Q: What surface does this minibinder cover on its target, Peptidase C15, a pyroglutamyl peptidase I-like protein from Auriculariales sp. MPI-PUGE-AT-0066?

Target: MPPTAHRDIYVLITGYGPFFSTTHNPSYYAAKPLNRTQISLPGGRITIHLTVIEVQAPIARPAPGPARPPASVTDAPSPPAGGYDFIFHLGQGRAGAFYVETLGHQTGYNQQDVNGELAPVMDIKEAGKVLRGAGKRYQDCESVLRTGIEVGKLVKHLKLTDDKVLQSHDAGRYLCDFIFYCSLAEAQLAKEEQRAQSARKVLFMHVPPAGLPHTLDEMTQMIRHVVSWVVIDHIDN

Starting binder: MTPLEELRRRAEAAADNALRASEAAGEPPQNFYGFLESPPDEDGNVYAIEVHLDRDGNVTYTEYDITEVYR

A model of the two together, with the target as the first chain:
Amino acid sequence: MPPTAHRDIYVLITGYGPFFSTTHNPSYYAAKPLNRTQISLPGGRITIHLTVIEVQAPIARPAPGPARPPASVTDAPSPPAGGYDFIFHLGQGRAGAFYVETLGHQTGYNQQDVNGELAPVMDIKEAGKVLRGAGKRYQDCESVLRTGIEVGKLVKHLKLTDDKVLQSHDAGRYLCDFIFYCSLAEAQLAKEEQRAQSARKVLFMHVPPAGLPHTLDEMTQMIRHVVSWVVIDHIDN
Amino acid sequence: MTPLEELRRRAEAAADNALRASEAAGEPPQNFYGFLESPPDEDGNVYAIEVHLDRDGNVTYTEYDITEVYR
């Protein structure tokens, strides 16, 4: 292999559009400026290609693994032929900090989605309970799926420039937790079905509401920092 | 009713809805974070309320003036 061989890395970032009375959801609007941009890592050998999509939040339908452009996204590019190396999901979380999520849950989705619909009933029997979760496609996956990214190491790194970053082990058993679990499950199934040599990397981060305390621009820079670190530490190593 | 007063009512309803969802499922409460925004009031001020329902069923409401976010 030539020592200077160039490498292209493809990253999908997802964020939610407006919910209910919110005119801006920071998860999409902080990411939006990164769409169709690149990050050149030091040394010039690696180019990271960023695609950002706005996702709808229907919990009643199974979340696909690789995200498809929703109908509300008017300018989404075609996916790369080999798929994405990293899928980075964003959602609005509580005020005060970024929360980097370590795991997603298969079940426990008891609230209605934006269309008033409940998550699918799972074929998992527990005494006297009906469990709702990720749906039949992921029925045989584990009840908890963990990111393959070392979140503690990532958070330590991010704190070098912004102390308002924490890890979290509870993404909330709603839309954010749901997409994270389904994306992790899809990556696992793709590897097991020999469609990929390794599972693609998947992460979810909650961003605070805009201005509480971070501006959208500050959140955009945090998203770039996470992507760069993940590529360096977990993809190009 | 002011936009802030209506926002408070919506925040209480969001917490109640989350509690009722757990109750209907026969489960204890889950951590729930909601974030709701008002339309501008007559003075152009915009407010938000963060709702936190914990696993013990306790609800906390935090109000913010977010007018500057919309300037």

A: Mostly loops, around target Ser21, Arg94, Asn110, Asp170 and Pro209. Every structure and binding outcome here is computed, not measured. Each trial alters the template, the best binder so far.

Q: The first trial is R10T/N31Y. Binder Arg10 hydrogen-bonds to target Ser21, and binder Asn31 to target Asp170. Is the variant predicted to bind more strongly?

A: No, far more weakly, with no reliable placement on the target. Shorter threonine and bulkier tyrosine may disrupt those bonds, but their effects cannot be separated.

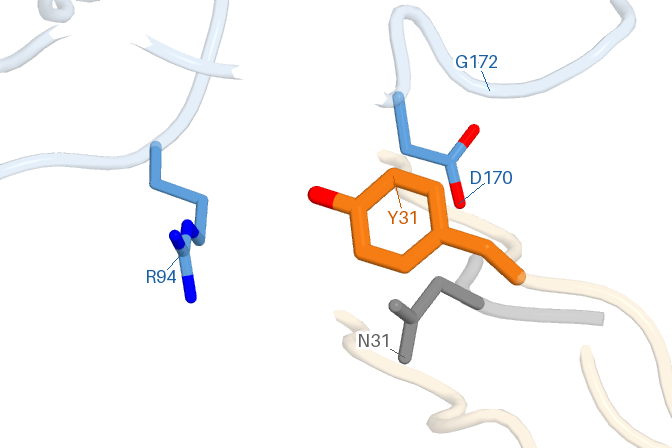
N31Y near target Arg94, Asp170 and Gly172, with the old side chain gray, the new one orange and target residues blue. In every panel, a dashed line is a polar contact in that particular model; only those that persist from model to model count as bonds in the text.

Q: In the binder's loops, Glu27 hydrogen-bonds to target Asn110, and Tyr70 grazes target Thr23 and His24. Good or bad for predicted binding: E27A/Y70A?

A: Bad. Ala27 only brushes target Asn110, and Ala70 makes no lasting contact. The lost hydrogen bond may matter, though either substitution could be responsible.

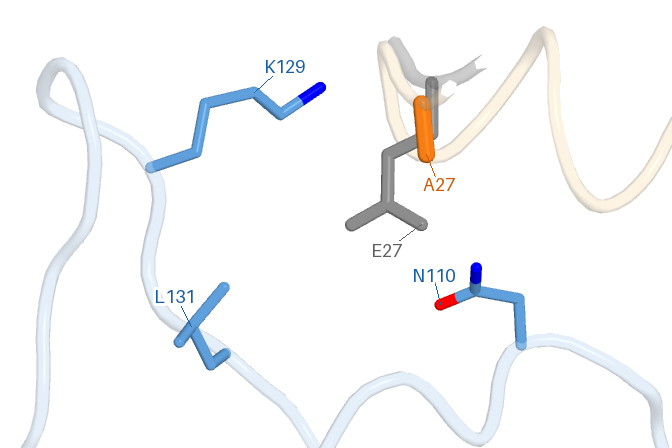
E27A near target Asn110, Lys129 and Leu131.

Q: Binder Gly34, just before the first strand, has no regular target contact. Is G34P bad news for predicted binding?

A: No, good news, and it enters the template. Pro34 makes no regular contact either, but binder Phe32 now packs against target Tyr174, and binder Phe35 against target Gln92. Proline probably stiffens the loop, positioning its neighbors.

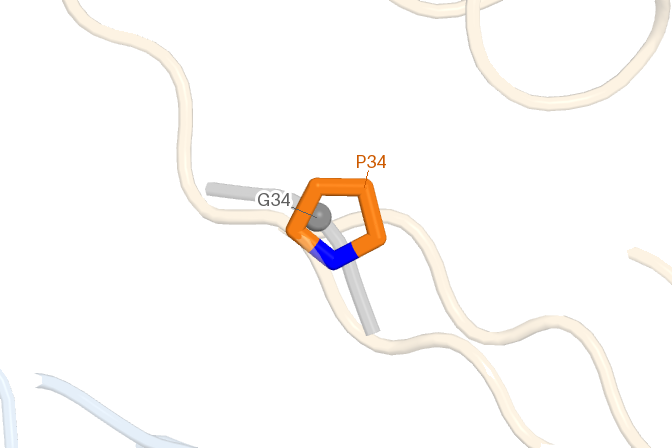
G34P, with no target residue near enough to draw.

Q: Binder Glu50, in the second strand, hydrogen-bonds to the backbone of target Ala95. Does E50Q give a stronger modelled binder?

A: No, an equivalent one, so the template stays. Gln50 keeps that bond and rests against target Arg94, while binder Phe32 loses target Tyr174. The negative charge appears dispensable.

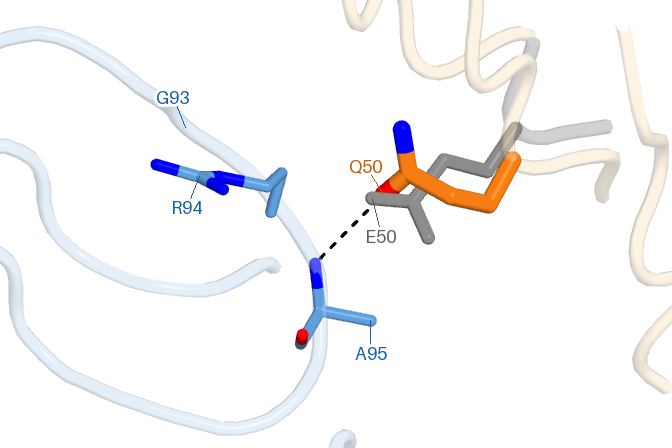
E50Q beside target Gly93, Arg94 and Ala95.

Q: Ala14, in the binder's first helix, makes no consistent target contact. Is A14F good or bad for computed binding?

A: Bad. Phe14 meets target Phe20, but binder Ala21 leaves target Gln111, and binder Arg55 loses its salt bridge to target Asp170 and lies near the like-charged target Arg173. In this template, those shifts may outweigh the aromatic contact.

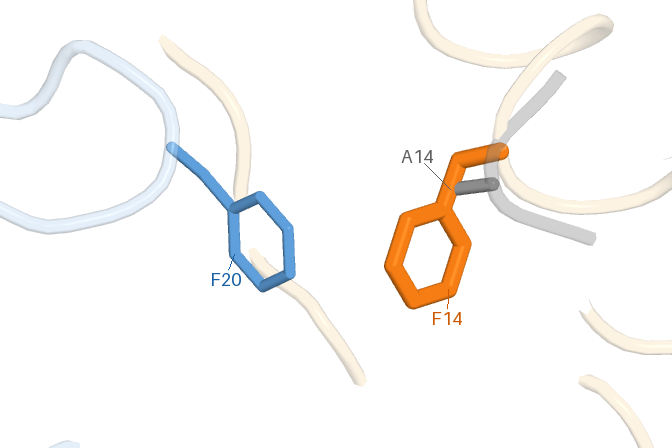
A14F beside target Phe20.

Q: Binder Phe32 sits against target Gln111 and Tyr174, binder Arg55 pairs with target Asp170, and binder Tyr64, in the third strand, lies on target Leu212. Does F32L/R55F/Y64R hurt predicted binding?

A: Yes, badly, leaving no trustworthy bound arrangement. Removing a salt bridge while putting charge beside a leucine could explain it, but no substitution is isolated.

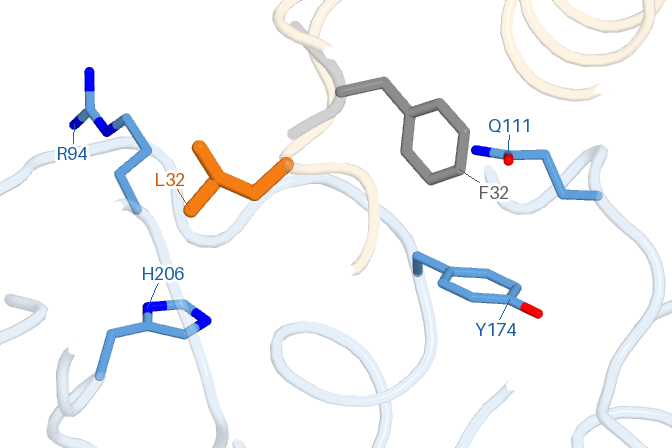
F32L near target Arg94, Gln111, Tyr174 and His206.

Q: Next is E27Q/F32V/Y70L. Binder Glu27 now just skims target Asn110, Lys129 and Leu131, binder Phe32 retains its partners, and binder Tyr70 skims target His24. Is stronger binding predicted?

A: No, much weaker. Gln27 stays peripheral, Val32 keeps phenylalanine's partners, and Leu70 loses touch. Binder Asn31 loses its bond to target Asp170, and binder Ala21 leaves target Asn110 and Gln111, so the loop may have shifted unfavorably.

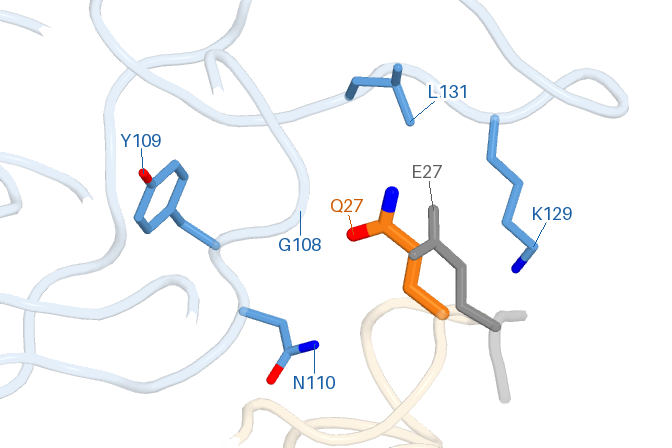
E27Q near target Gly108, Asn110, Lys129 and Leu131.

Q: Binder Ala14 and Asn17 lack stable contacts, while the binder's loop residue Gln30 bonds to target Gly108's backbone and leans on target Arg173. Good or bad in the predictions: A14F/N17A/Q30P?

A: Good, and all three carry forward. Phe14 and binder Pro34 pack against target Phe20, Ala17 stays clear, and Pro30 meets target Gln111 and Arg173. Binder Ala18's backbone and Ser22 hydrogen-bond to target Gln111, though binder Arg55's salt bridge goes. Since A14F alone fares worse, it seems to need its companions, or they supply the gain.

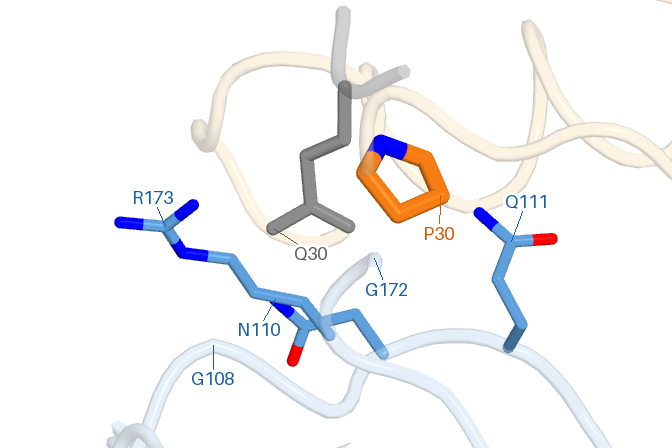
Q30P near target Gly108, Asn110, Gln111 and Arg173.

Q: Binder Pro30 now rests on target Gln111 and Arg173. Is P30T bad news for expected binding?

A: Yes, very bad. Thr30 keeps only target Arg173, and binder Ser22 loses its bond to target Gln111. Proline's ring probably both fits against that glutamine and holds the loop in shape.

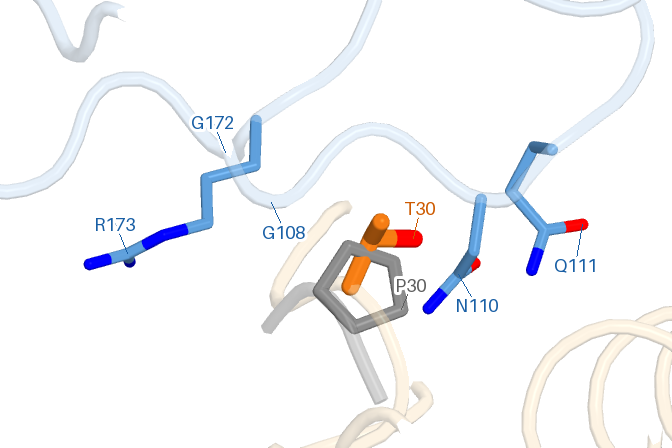
P30T near target Asn110, Gln111 and Arg173.

Q: Binder Phe32 contacts target Gln111 and Tyr174, while binder Glu50 contacts target Arg94 and bonds to target Ala95's backbone. Is F32I/E50Q predicted to bind more strongly?

A: Yes, and it becomes the template. Ile32 fits against target Gly172 and Tyr174, and Gln50 adds a bond to target Gly93's backbone, plausibly because an amide can donate hydrogen bonds. Binder Ser22 and Pro28's backbone gain bonds to target Asn110. E50Q alone is neutral in an earlier template, which hints at Ile32 or the pairing without settling it.

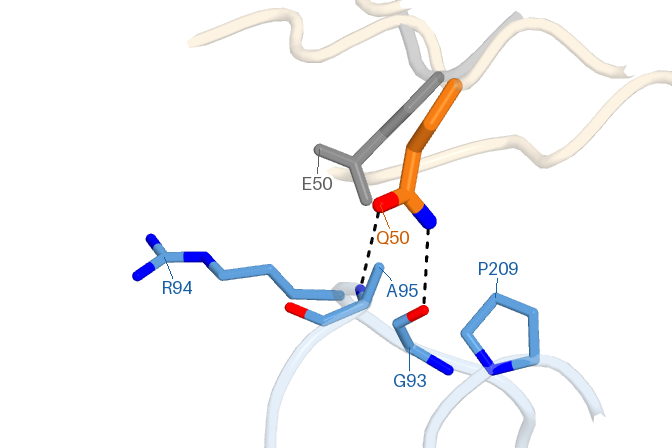
E50Q near target Gly93, Arg94, Ala95 and Pro209.

Q: Binder Arg10 bonds to target Ser21, binder Glu27 grazes the target's Asn110 loop, and binder Phe35 packs against target Gln92, Pro209 and Leu212, its backbone bonding to target Thr22. Is R10K/E27R/F35L good or bad for modelled binding?

A: Bad. Arg27 gains a salt bridge with target Glu126, but Lys10 loses contact and Leu35 retains only target Pro209. Leucine may be too small to span that patch, though it is not tested alone.

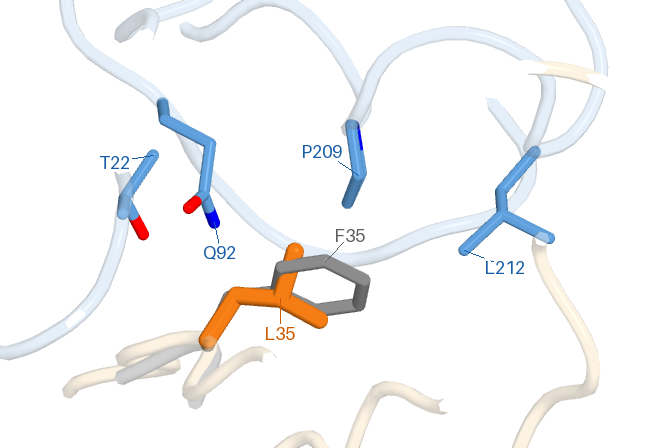
F35L near target Thr22, Gln92, Pro209 and Leu212.

Q: In the binder's helix, Ala21 brushes target Asn110 and Gln111, and Ser22 hydrogen-bonds to both. Binder Ile32 lies on target Gly172 and Tyr174. Does A21R/S22A/I32F harm predicted binding?

A: No, it neither harms nor helps, and the template stands. Ala22 gives up both bonds, Arg21 packs against target Gln111 and bonds to target Gln112, and Phe32 regains its old partners. Gains may offset losses.

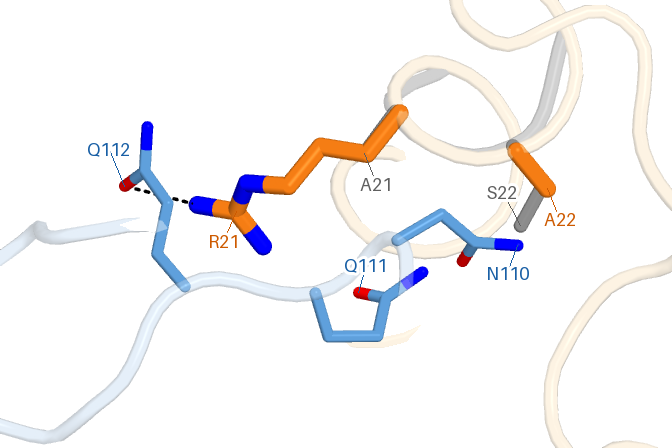
A21R/S22A near target Asn110, Gln111 and Gln112.

Q: Binder Ile32 still touches target Gly172 and Tyr174, and binder Leu36, in the first strand, skims target Ser21. Is I32V/L36M a stronger binder in the predictions?

A: No, about equal, so it is not kept. Val32 holds the same partners and Met36 reaches target Phe20. A smaller branched side chain seems tolerable in this combination.

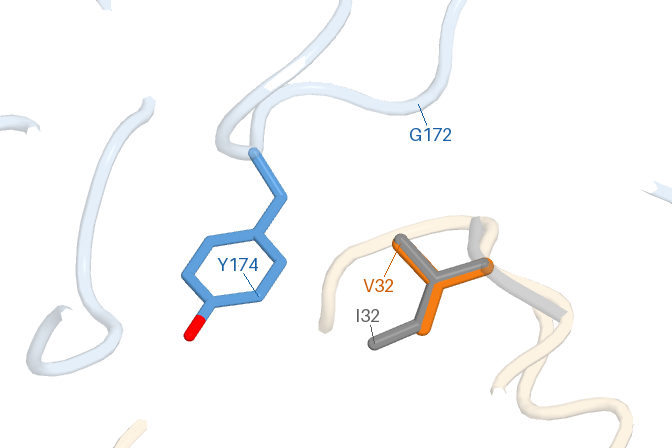
I32V beside target Gly172 and Tyr174.

Q: Binder Arg10 bonds to target Ser21, binder Pro28's backbone bonds to target Asn110, and binder Ile32 sits as before. Good or bad for computed binding: R10E/P28F/I32L?

A: Bad. Glu10 and Leu32 keep their predecessors' partners, but Phe28 loses the backbone bond. Removing proline may loosen the loop, although the charge reversal or leucine's shape could also contribute.

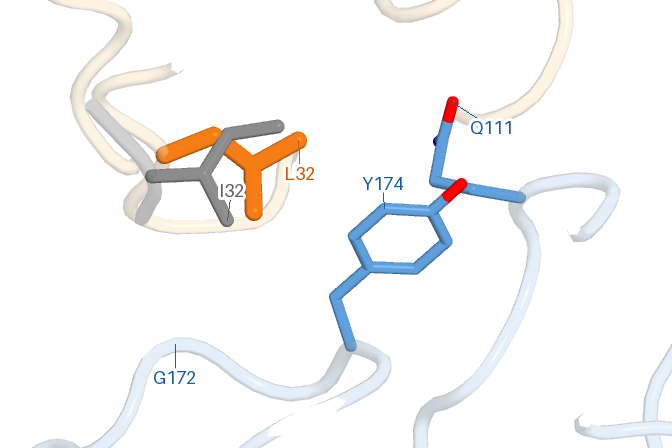
I32L near target Gln111, Gly172 and Tyr174.

Q: Binder Ser22 hydrogen-bonds to target Asn110 and Gln111. Is S22I bad news for predicted binding?

A: Yes, very bad. Ile22 makes no lasting contact, and the backbones of binder Ala18 and Pro28 lose their bonds to target Gln111 and Asn110, respectively. Alanine is tolerated here alongside other substitutions, so bulk probably matters beyond the missing hydroxyl.

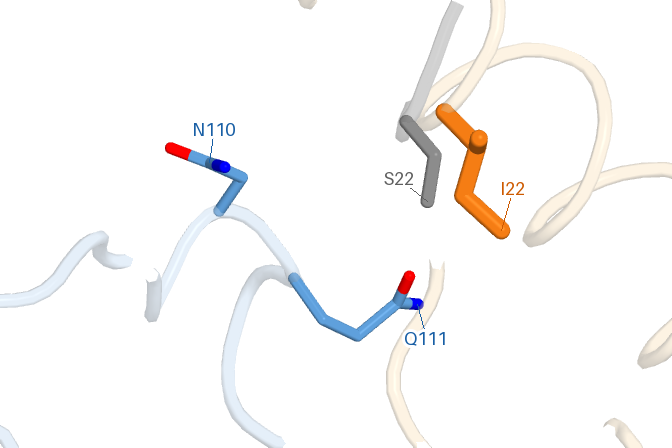
S22I near target Asn110 and Gln111.

Q: Binder Ala18's backbone bonds to target Gln111, binder Ala21 grazes target Asn110 and Gln111, and binder Ile66, in a loop, grazes target Leu212. Is A18E/A21K/I66V expected to bind more strongly?

A: No, far more weakly. Glu18 and Lys21 merely brush target Gln111, Val66 remains marginal, and binder Ser22 and Pro28 lose their bonds to target Asn110. Since a long arginine is tolerated at binder position 21 in another combination, crowding by Glu18 is a plausible but unproven cause.

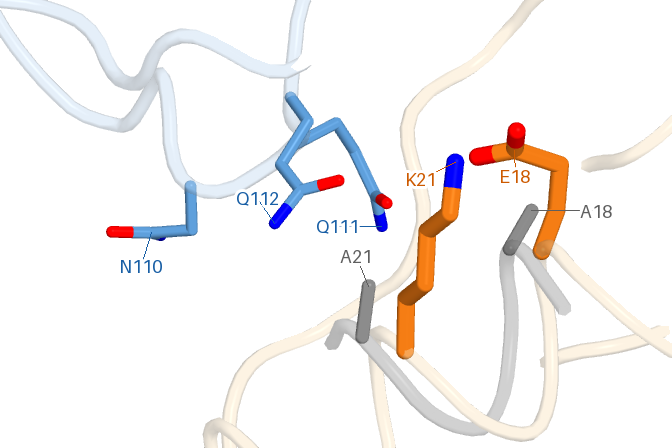
A18E/A21K near target Asn110, Gln111 and Gln112.

Q: Which design is best overall?

A: The template carrying A14F/N17A/Q30P/F32I/G34P/E50Q, which has a confidently modelled interface and is predicted to bind far better than the start.

Final binder: MTPLEELRRRAEAFADAALRASEAAGEPPPNIYPFLESPPDEDGNVYAIQVHLDRDGNVTYTEYDITEVYR

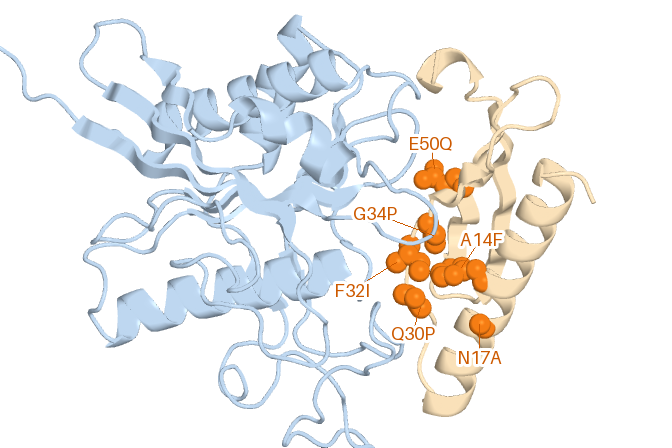
The whole final complex, with the target pale blue, the binder pale orange and side chains differing from the start as orange spheres.

Q: What does this target want from a binder?

A: The predictions favor small residues at binder positions 18 and 22, letting backbone and serine hydrogen bonds reach target Asn110 and Gln111, and loop prolines at 30 and 34, perhaps also 28.

With less direct evidence, they favor a branched hydrophobic residue at binder position 32 against target Gly172 and Tyr174, and aromatic rings at binder positions 35 and 64 over the target's Pro209 and Leu212 patch. Binder Phe14 covers target Phe20, but is favored only alongside N17A/Q30P. Polar anchors complete the modelled interface: binder Arg10 to target Ser21, binder Asn31 to target Asp170, and binder Tyr33 and Gln50 around target Arg94.

The predictions argue against bulk at binder position 22, threonine in place of binder Pro30, and combinations that disturb several anchors at once. An added contact does not by itself mean better predicted binding.